The starting design, an 83-residue minibinder, lay against the acyl-CoA thioesterase YbgC from Helicobacter.

Target sequence: MRCRVYYEDTDSEGVVYHANYLKYCERARSEFFFKQNVLPENEEGVFVIRSIKADFFTPASLGQVLEIRTQIKELRKVFVVLFQEIYCIQNASLEPMKPFKVFASEIKFGFVNRSTYSPIAIPKLFKELLNAI

Starting sequence: GRLASAALLDIISFPPSRYLLSLRQDSPNVVELTFRPEDAREAIERLRARADRLNASGSDRRFTLETREEDGDVVVTIREEPR

Here is the predicted structure of the unmutated complex.
């Protein structure tokens, strides 16, 4: 998934607020479901974040193009661990540039019953969509 | 799925983003932020000021900040708990 940095994403010095990298990553992982016209939830259950570790490297700036890269680290019956990276791949200008790493995160999601929040099995369809990442 | 409670997100969205080295959350009510030592004083002052304003607002939630040194960096732990 690719996106551009706009004014709304940046602080007064023109760099992206750290929280917005998490938003870009959320959009990227949700798109694997939305591309198949599927919500990442059903009548029985929903994904919840169990843990996140995030590292911030060189910040992105206004007008840059970012590439969000998503990998499955682990997929089990009741949870999934994703590894997501963000690279800056283009400046606002057409000048050549070397891509650089902006952000990395490891996120663990549990699939849980909507009412009890107890772990339940990830639906087969959701596992298939996740494996297609 | 949410990264943190709305109140914790409000506190942690305040500091300048270029100073933050890492963020870790293993539970919905605790966030750990890591800063370089040269950036830590300003970051902690801003985070504490924000937490103090929320604590003074009469909310049924209370925020505490603790700091520690880890591998030459400064870790700030922000905890949300019932008042």
């Amino acid at each position: 998934m690719r996106c551009r940095v706009y004014y709304e994403d940046t602080d007064s010095e023109g760099v992206v607020y750290h929280a917005n990298y998490l938003k870009y990553c959320e959009r990227a992982r949700s798109e694997f479901f939305f591309k198949q016209n599927v919500l990442p939830e059903n009548e029985e259950g929903v994904f919840v974040i169990r843990s996140i570790k995030a590292d911030f490297f060189t910040p992105a700036s206004l007008g840059q193009v970012l590439e969000i890269r998503t990998q499955i680290k682990e997929l089990r019956k009741v949870f999934v661990v994703l590894f997501q990276e963000i690279y800056c791949i283009q400046n606002a200008s057409l000048e050549p540039m070397k891509p650089f790493k902006v952000f990395a995160s490891e996120i663990k999601f549990g699939f849980v019953n909507r009412s009890t929040y107890s772990p339940i099995a990830i639906p087969k369809l959701f596992k298939e969509l996740l494996n297609a990442i | 799925g949410r990264l943190a409670s709305a109140a914790l997100l409000d506190i942690i969205s305040f500091p300048p983003s270029r100073y933050l080295l890492s963020l870790r959350q293993d539970s919905p009510n605790v966030v750990e932020l890591t800063f370089r030592p040269e950036d830590a004083r300003e970051a902690i002052e801003r985070l504490r000021a924000r937490a103090d304003r929320l604590n003074a607002s009469g909310s049924d939630r209370r925020f505490t900040l603790e700091t520690r040194e880890e591998d030459g960096d400064v870790v700030v732990t922000i905890r949300e708990e019932p008042r």

Binder L21, L23 and Q25 formed backbone hydrogen bonds with target F56, A54 and I52, pairing strand with strand. The binder's first helix and following loop met the target around H18, and binder L3 rested on target L22. All structures and effects described here were computed, with each design judged at its predicted interface, and none was measured. Each candidate was made from, and compared with, the best design so far, the incumbent. Edits always name binder residues.

With R2M+L21M+Q25E, predicted affinity fell sharply. Binder L21 and Q25 had both paired with the target strand, but the candidate could not be placed reliably. Because those bonds use the backbone, which methionine and glutamate retain, the old contacts did not explain the loss.

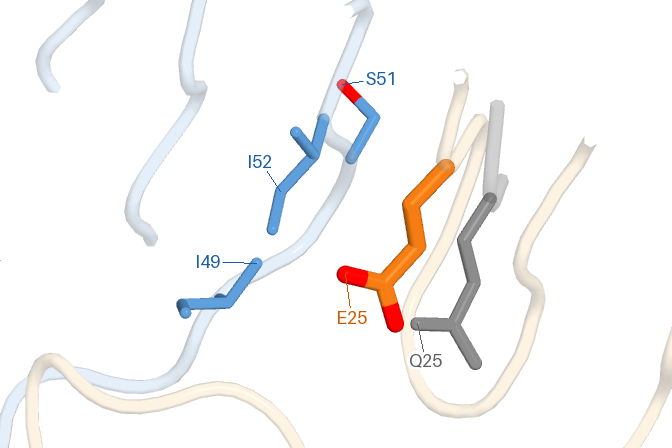
Q25E is shown near target I49, S51 and I52, with the old side chain gray, the new one orange and target residues blue. These views use one predicted model apiece and draw its polar contacts as dashes; a bond that most other predictions lack is treated as absent in the text.

R2L+L20F+D26N reduced predicted binding. Binder L2 settled against target I49, which arginine had only grazed, and F20 kept leucine's contacts with target H18 and F56. Position 26 remained peripheral. No contact was evidently lost, although the rigid aromatic ring may have fitted less well than leucine.

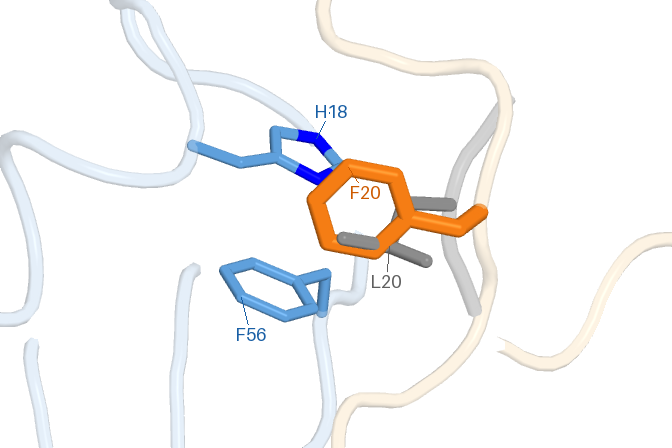
L20F is shown with target H18 and F56.

L3F+S17P left predicted binding essentially unchanged. Binder F3 reached beyond target L22 to I49 and I52. Proline gave up serine's hydrogen bond to the target V16 backbone and its packing on Y17 and H18, instead bonding to H18 through its own backbone. Gains and losses may have cancelled, and neither edit was kept.

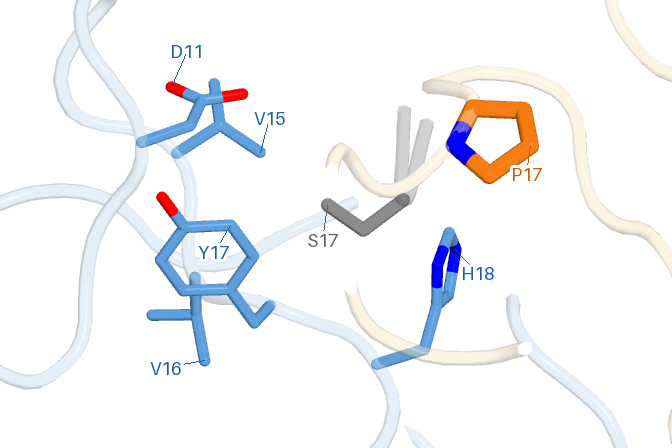
S17P is shown with target D11 and V15 through H18.

I12A+L20A+S22D was predicted to bind far worse. It yielded no dependable pose. Binder I12 had made a backbone hydrogen bond to target H18, L20 had lain against H18 and F56, and S22 against D55. Shrinking hydrophobic side chains and placing an aspartate beside target D55 were both plausible costs.

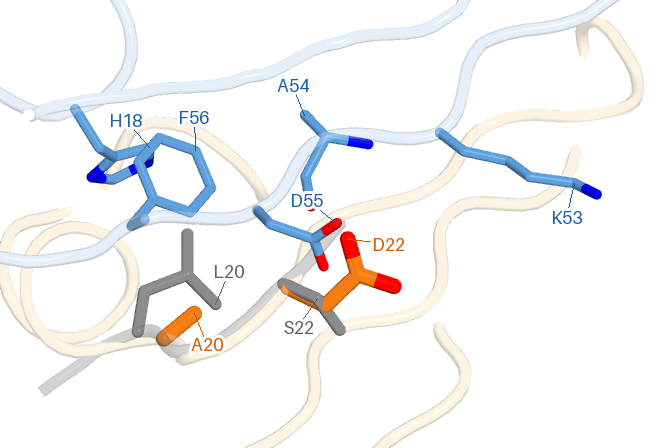
S22D+L20A is laid onto the earlier design's pose, beside target H18, D55 and F56.

Computed binding also went down steeply with R18Y+L21Y+D26T. The binding mode became uncertain. Tyrosine could not reproduce binder R18's salt bridge to target E13, and the other tyrosine added bulk where binder L21 had paired with target F56. Neither could be separated from the edit at the marginal position 26.

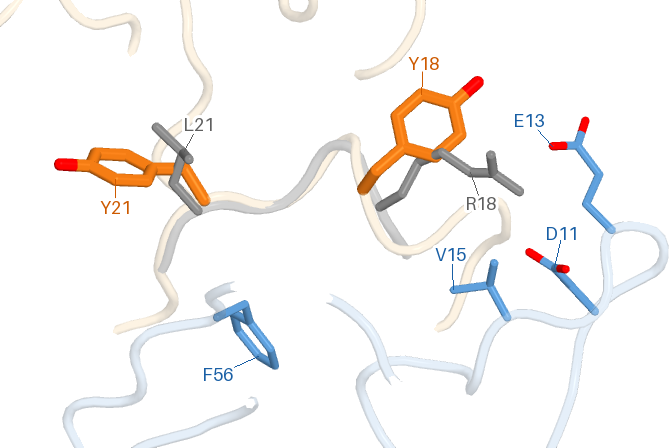
L21Y+R18Y is shown with target D11, E13, V15 and F56.

R2L+L3K+L20F underperformed in silico. Binder K3 made no lasting contact where leucine had touched target L22, as might be expected of a charge at a hydrophobic patch, and L2 only skimmed target I49. Binder F20 kept its packing, and both it and R18 gained backbone hydrogen bonds to target H18, without offsetting the loss.

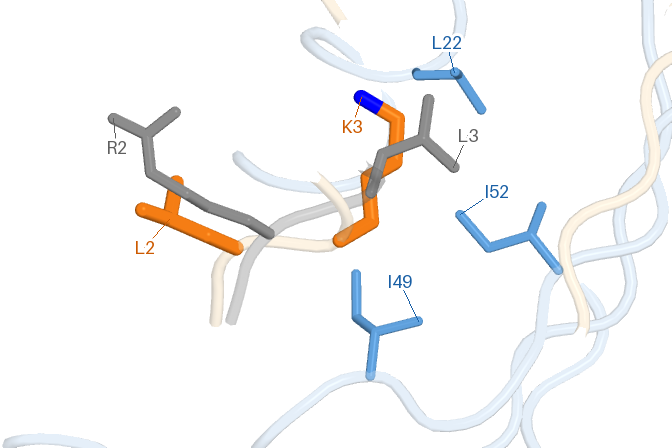
L3K+R2L is shown with target L22, I49 and I52.

G1S+L3M made no appreciable difference to predicted affinity. Binder residue 1 stayed at the fringe, while M3 lay on target I49 instead of L22. Together with the phenylalanine result, this suggested that position 3 tolerated various hydrophobic side chains. The starting design remained the incumbent.

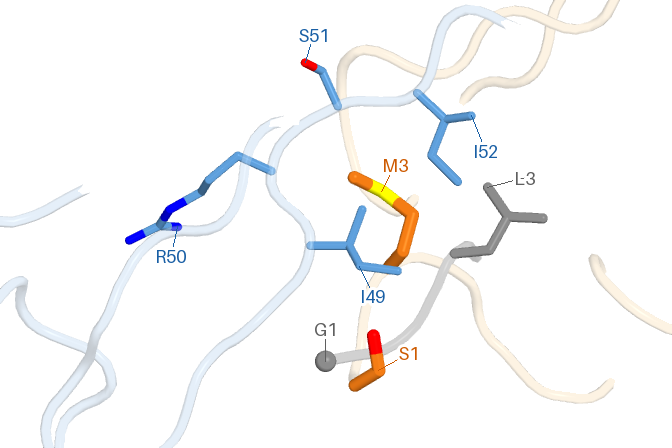
L3M+G1S is shown with target I49 through I52, the old binder laid onto the new pose.

Predicted affinity fell with L20F+L23F. Both binder leucines had packed against target F56, and L23 had also paired with target A54. Paired aromatic rings may have crowded this surface, but the candidate's pose was too uncertain to tell.

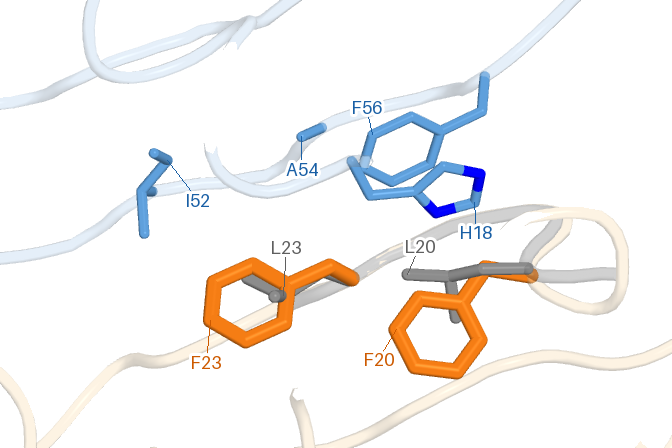
L23F+L20F is shown with target H18, I52, A54 and F56.

L3H+R18D+L23H greatly reduced predicted binding. No credible pose emerged. Polar histidines replaced the leucines that had covered target L22 and F56, and binder position 18 took on the same charge as its former partner, target E13. Any of these could have contributed.

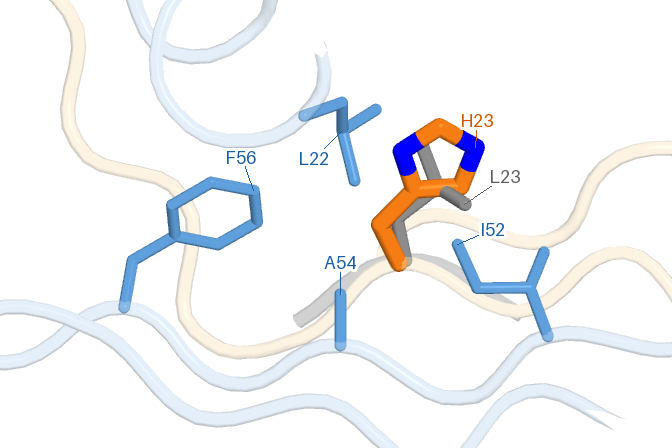
L23H is laid onto the earlier design's pose, beside target L22, I52, A54 and F56.

S13N+S17P improved predicted binding. Binder S13 had hardly reached target H18, whereas the longer asparagine lay against target Y17 and hydrogen-bonded to the backbone of H18 and A19. Binder P17 exchanged serine's contacts for packing on target D11 and V15. S17P had brought no net gain alongside L3F, which pointed toward the asparagine without isolating it. Both edits were carried forward in the new incumbent.

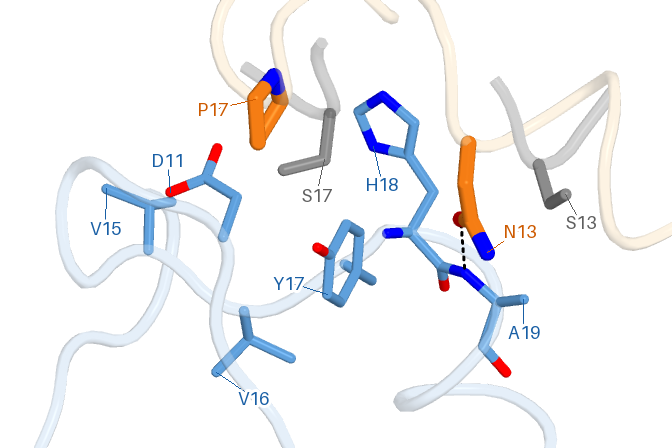
S17P+S13N is shown with target D11 and V15 through A19.

P16G+P17V+L20I was predicted to bind worse. Binder G16 gained a backbone hydrogen bond to target D11, but V17 lost proline's packing on D11 and V15 and only brushed H18. Binder I20 still touched target H18 and F56. Removing consecutive prolines may have loosened the loop, since proline restricts backbone rotation and glycine frees it.

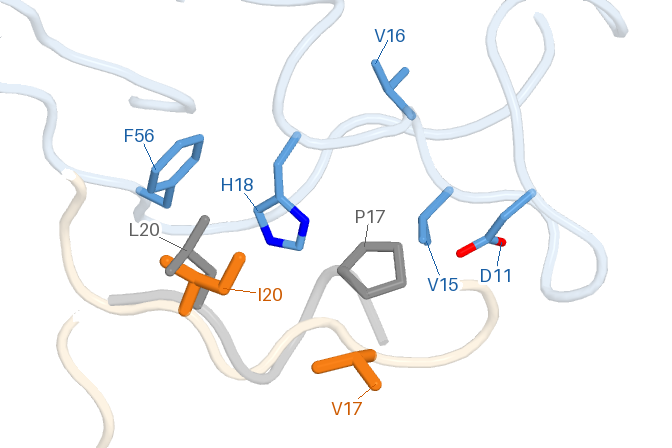
P17V+L20I is shown with target D11, V15, H18 and F56.

With P15A+R24Q+D73K, predicted affinity rose markedly. Binder R24 had put a positive charge close to target K53, and neutral glutamine packed there without that likely repulsion. Binder A15 made a backbone hydrogen bond to target H18, which proline had scarcely touched, and L3 gained contact with target S51. Position 73 had no stable target contact before or after. The individual contributions were unresolved, and all three edits entered the incumbent.

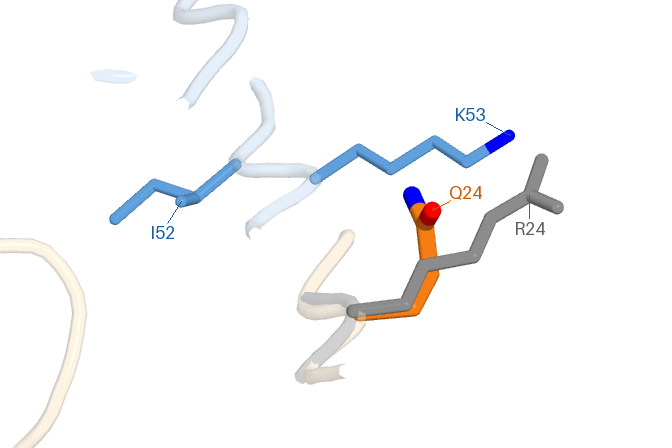
R24Q is shown with target I52 and K53.

A15N+L21F underperformed badly in silico. Binder A15 and L21 had made backbone hydrogen bonds to target H18 and F56, and with larger side chains at both positions the pose was no longer trustworthy. Methionine and tyrosine at position 21 had accompanied similar losses, hinting at limited room there, though always alongside other edits.

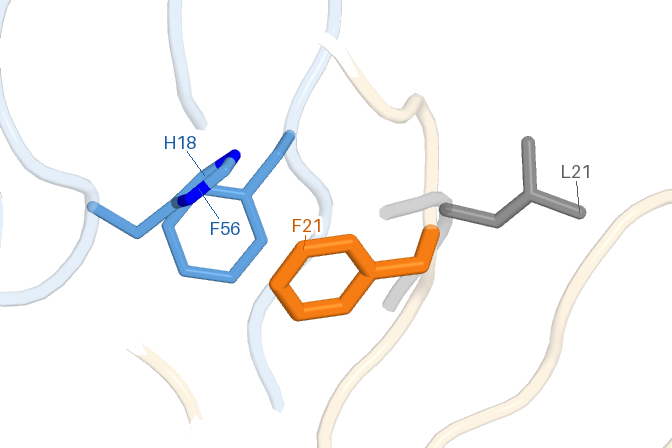
L21F is shown with target H18 and F56.

Computed binding went down with N13S+P17S+Q24R, which restored three starting residues. Binder S13 lost asparagine's backbone-directed hydrogen bonds, S17 moved from target V15 to Y17 and H18, and R24 returned a positive charge beside target K53. Binder L9 and I12 left target A19, although I12 bonded to H18, and R18 traded target P59 for the E13 salt bridge. The result supported the reverted residues as a group.

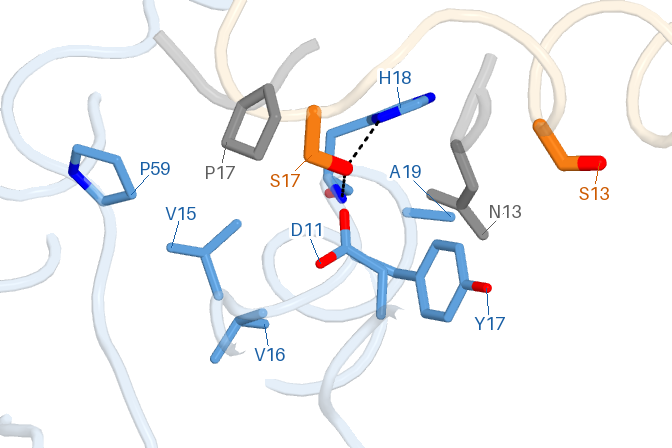
P17S+N13S is shown with target D11, V15 through A19, and P59.

Predicted binding was reduced by L21V+Q24N. Binder V21 preserved the backbone pairing with target F56, but N24, shorter than glutamine, made only glancing contact with target K53 and I52. Neutrality alone therefore seemed insufficient at position 24, although valine might also have contributed. Binder R18 again swapped target P59 for E13.

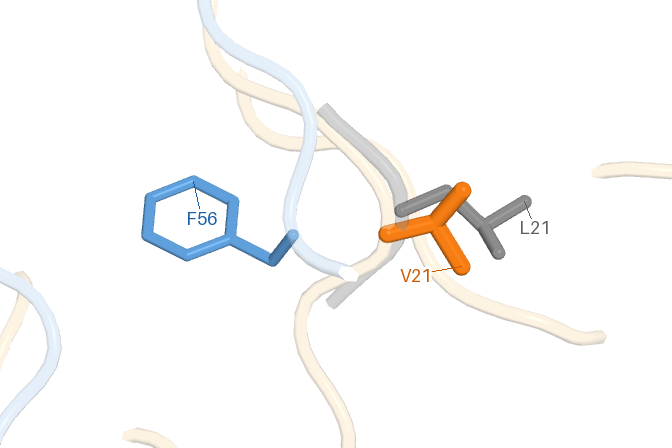
L21V is shown with target F56.

A15S+S22L lowered predicted affinity substantially. Binder S15 still hydrogen-bonded to target H18, and L22 touched target K53 as well as D55, while binder L3 lost target S51. These modest changes did not account for so large a drop, though leucine may have been poorly suited to its charged neighbors.

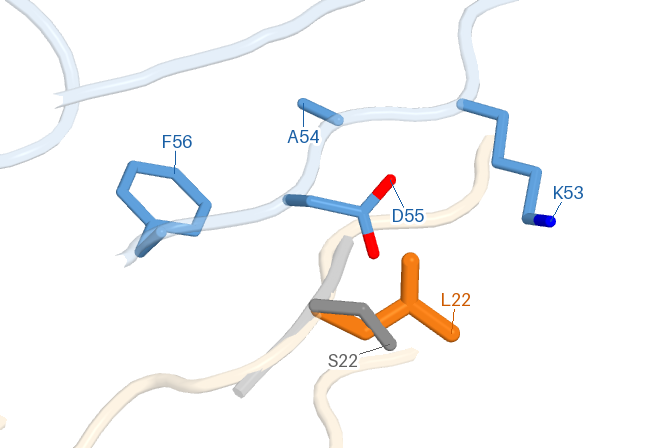
S22L is shown with target K53 through F56.

The best design overall carried S13N+P15A+S17P+R24Q+D73K. It was predicted to bind far better than the starting design, with a confidently modelled interface.

Final sequence: GRLASAALLDIINFAPPRYLLSLQQDSPNVVELTFRPEDAREAIERLRARADRLNASGSDRRFTLETREEDGKVVVTIREEPR

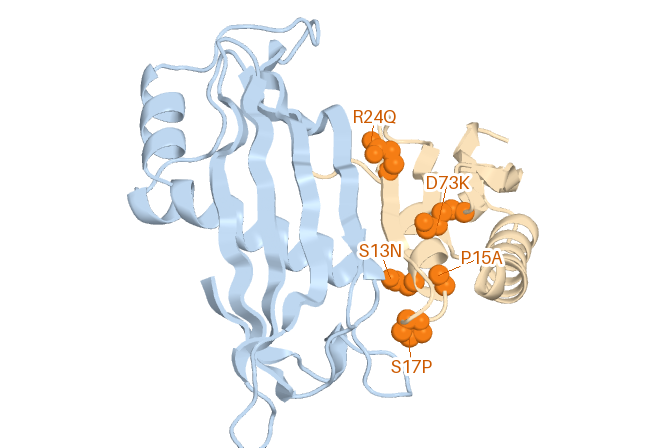
The whole final complex is shown with the target pale blue, the binder pale orange and the side chains that differ from the start as orange spheres.

Taken together, the predictions favored a binder strand pairing through positions 21, 23 and 25 with target F56, A54 and I52. Along it they favored leucines at 20 and 23 against target F56, leucine at 21, a small serine at 22 beside target D55, and a long, neutral glutamine at 24 against target K53. Around target V15 to A19, they favored asparagine at binder position 13 to bond with exposed backbone, alanine at 15, proline at 17, and hydrophobic L9 and I12 on target A19. Binder position 3 suited a hydrophobic side chain near target I49 and I52, while R18's salt bridge appeared dispensable. The predictions disfavored aromatic rings at binder positions 20, 21 and 23, larger side chains at 15 and 22, polar residues at 3, and like charges facing target K53 or D55. Because every candidate combined edits, these preferences remained inferences about individual positions.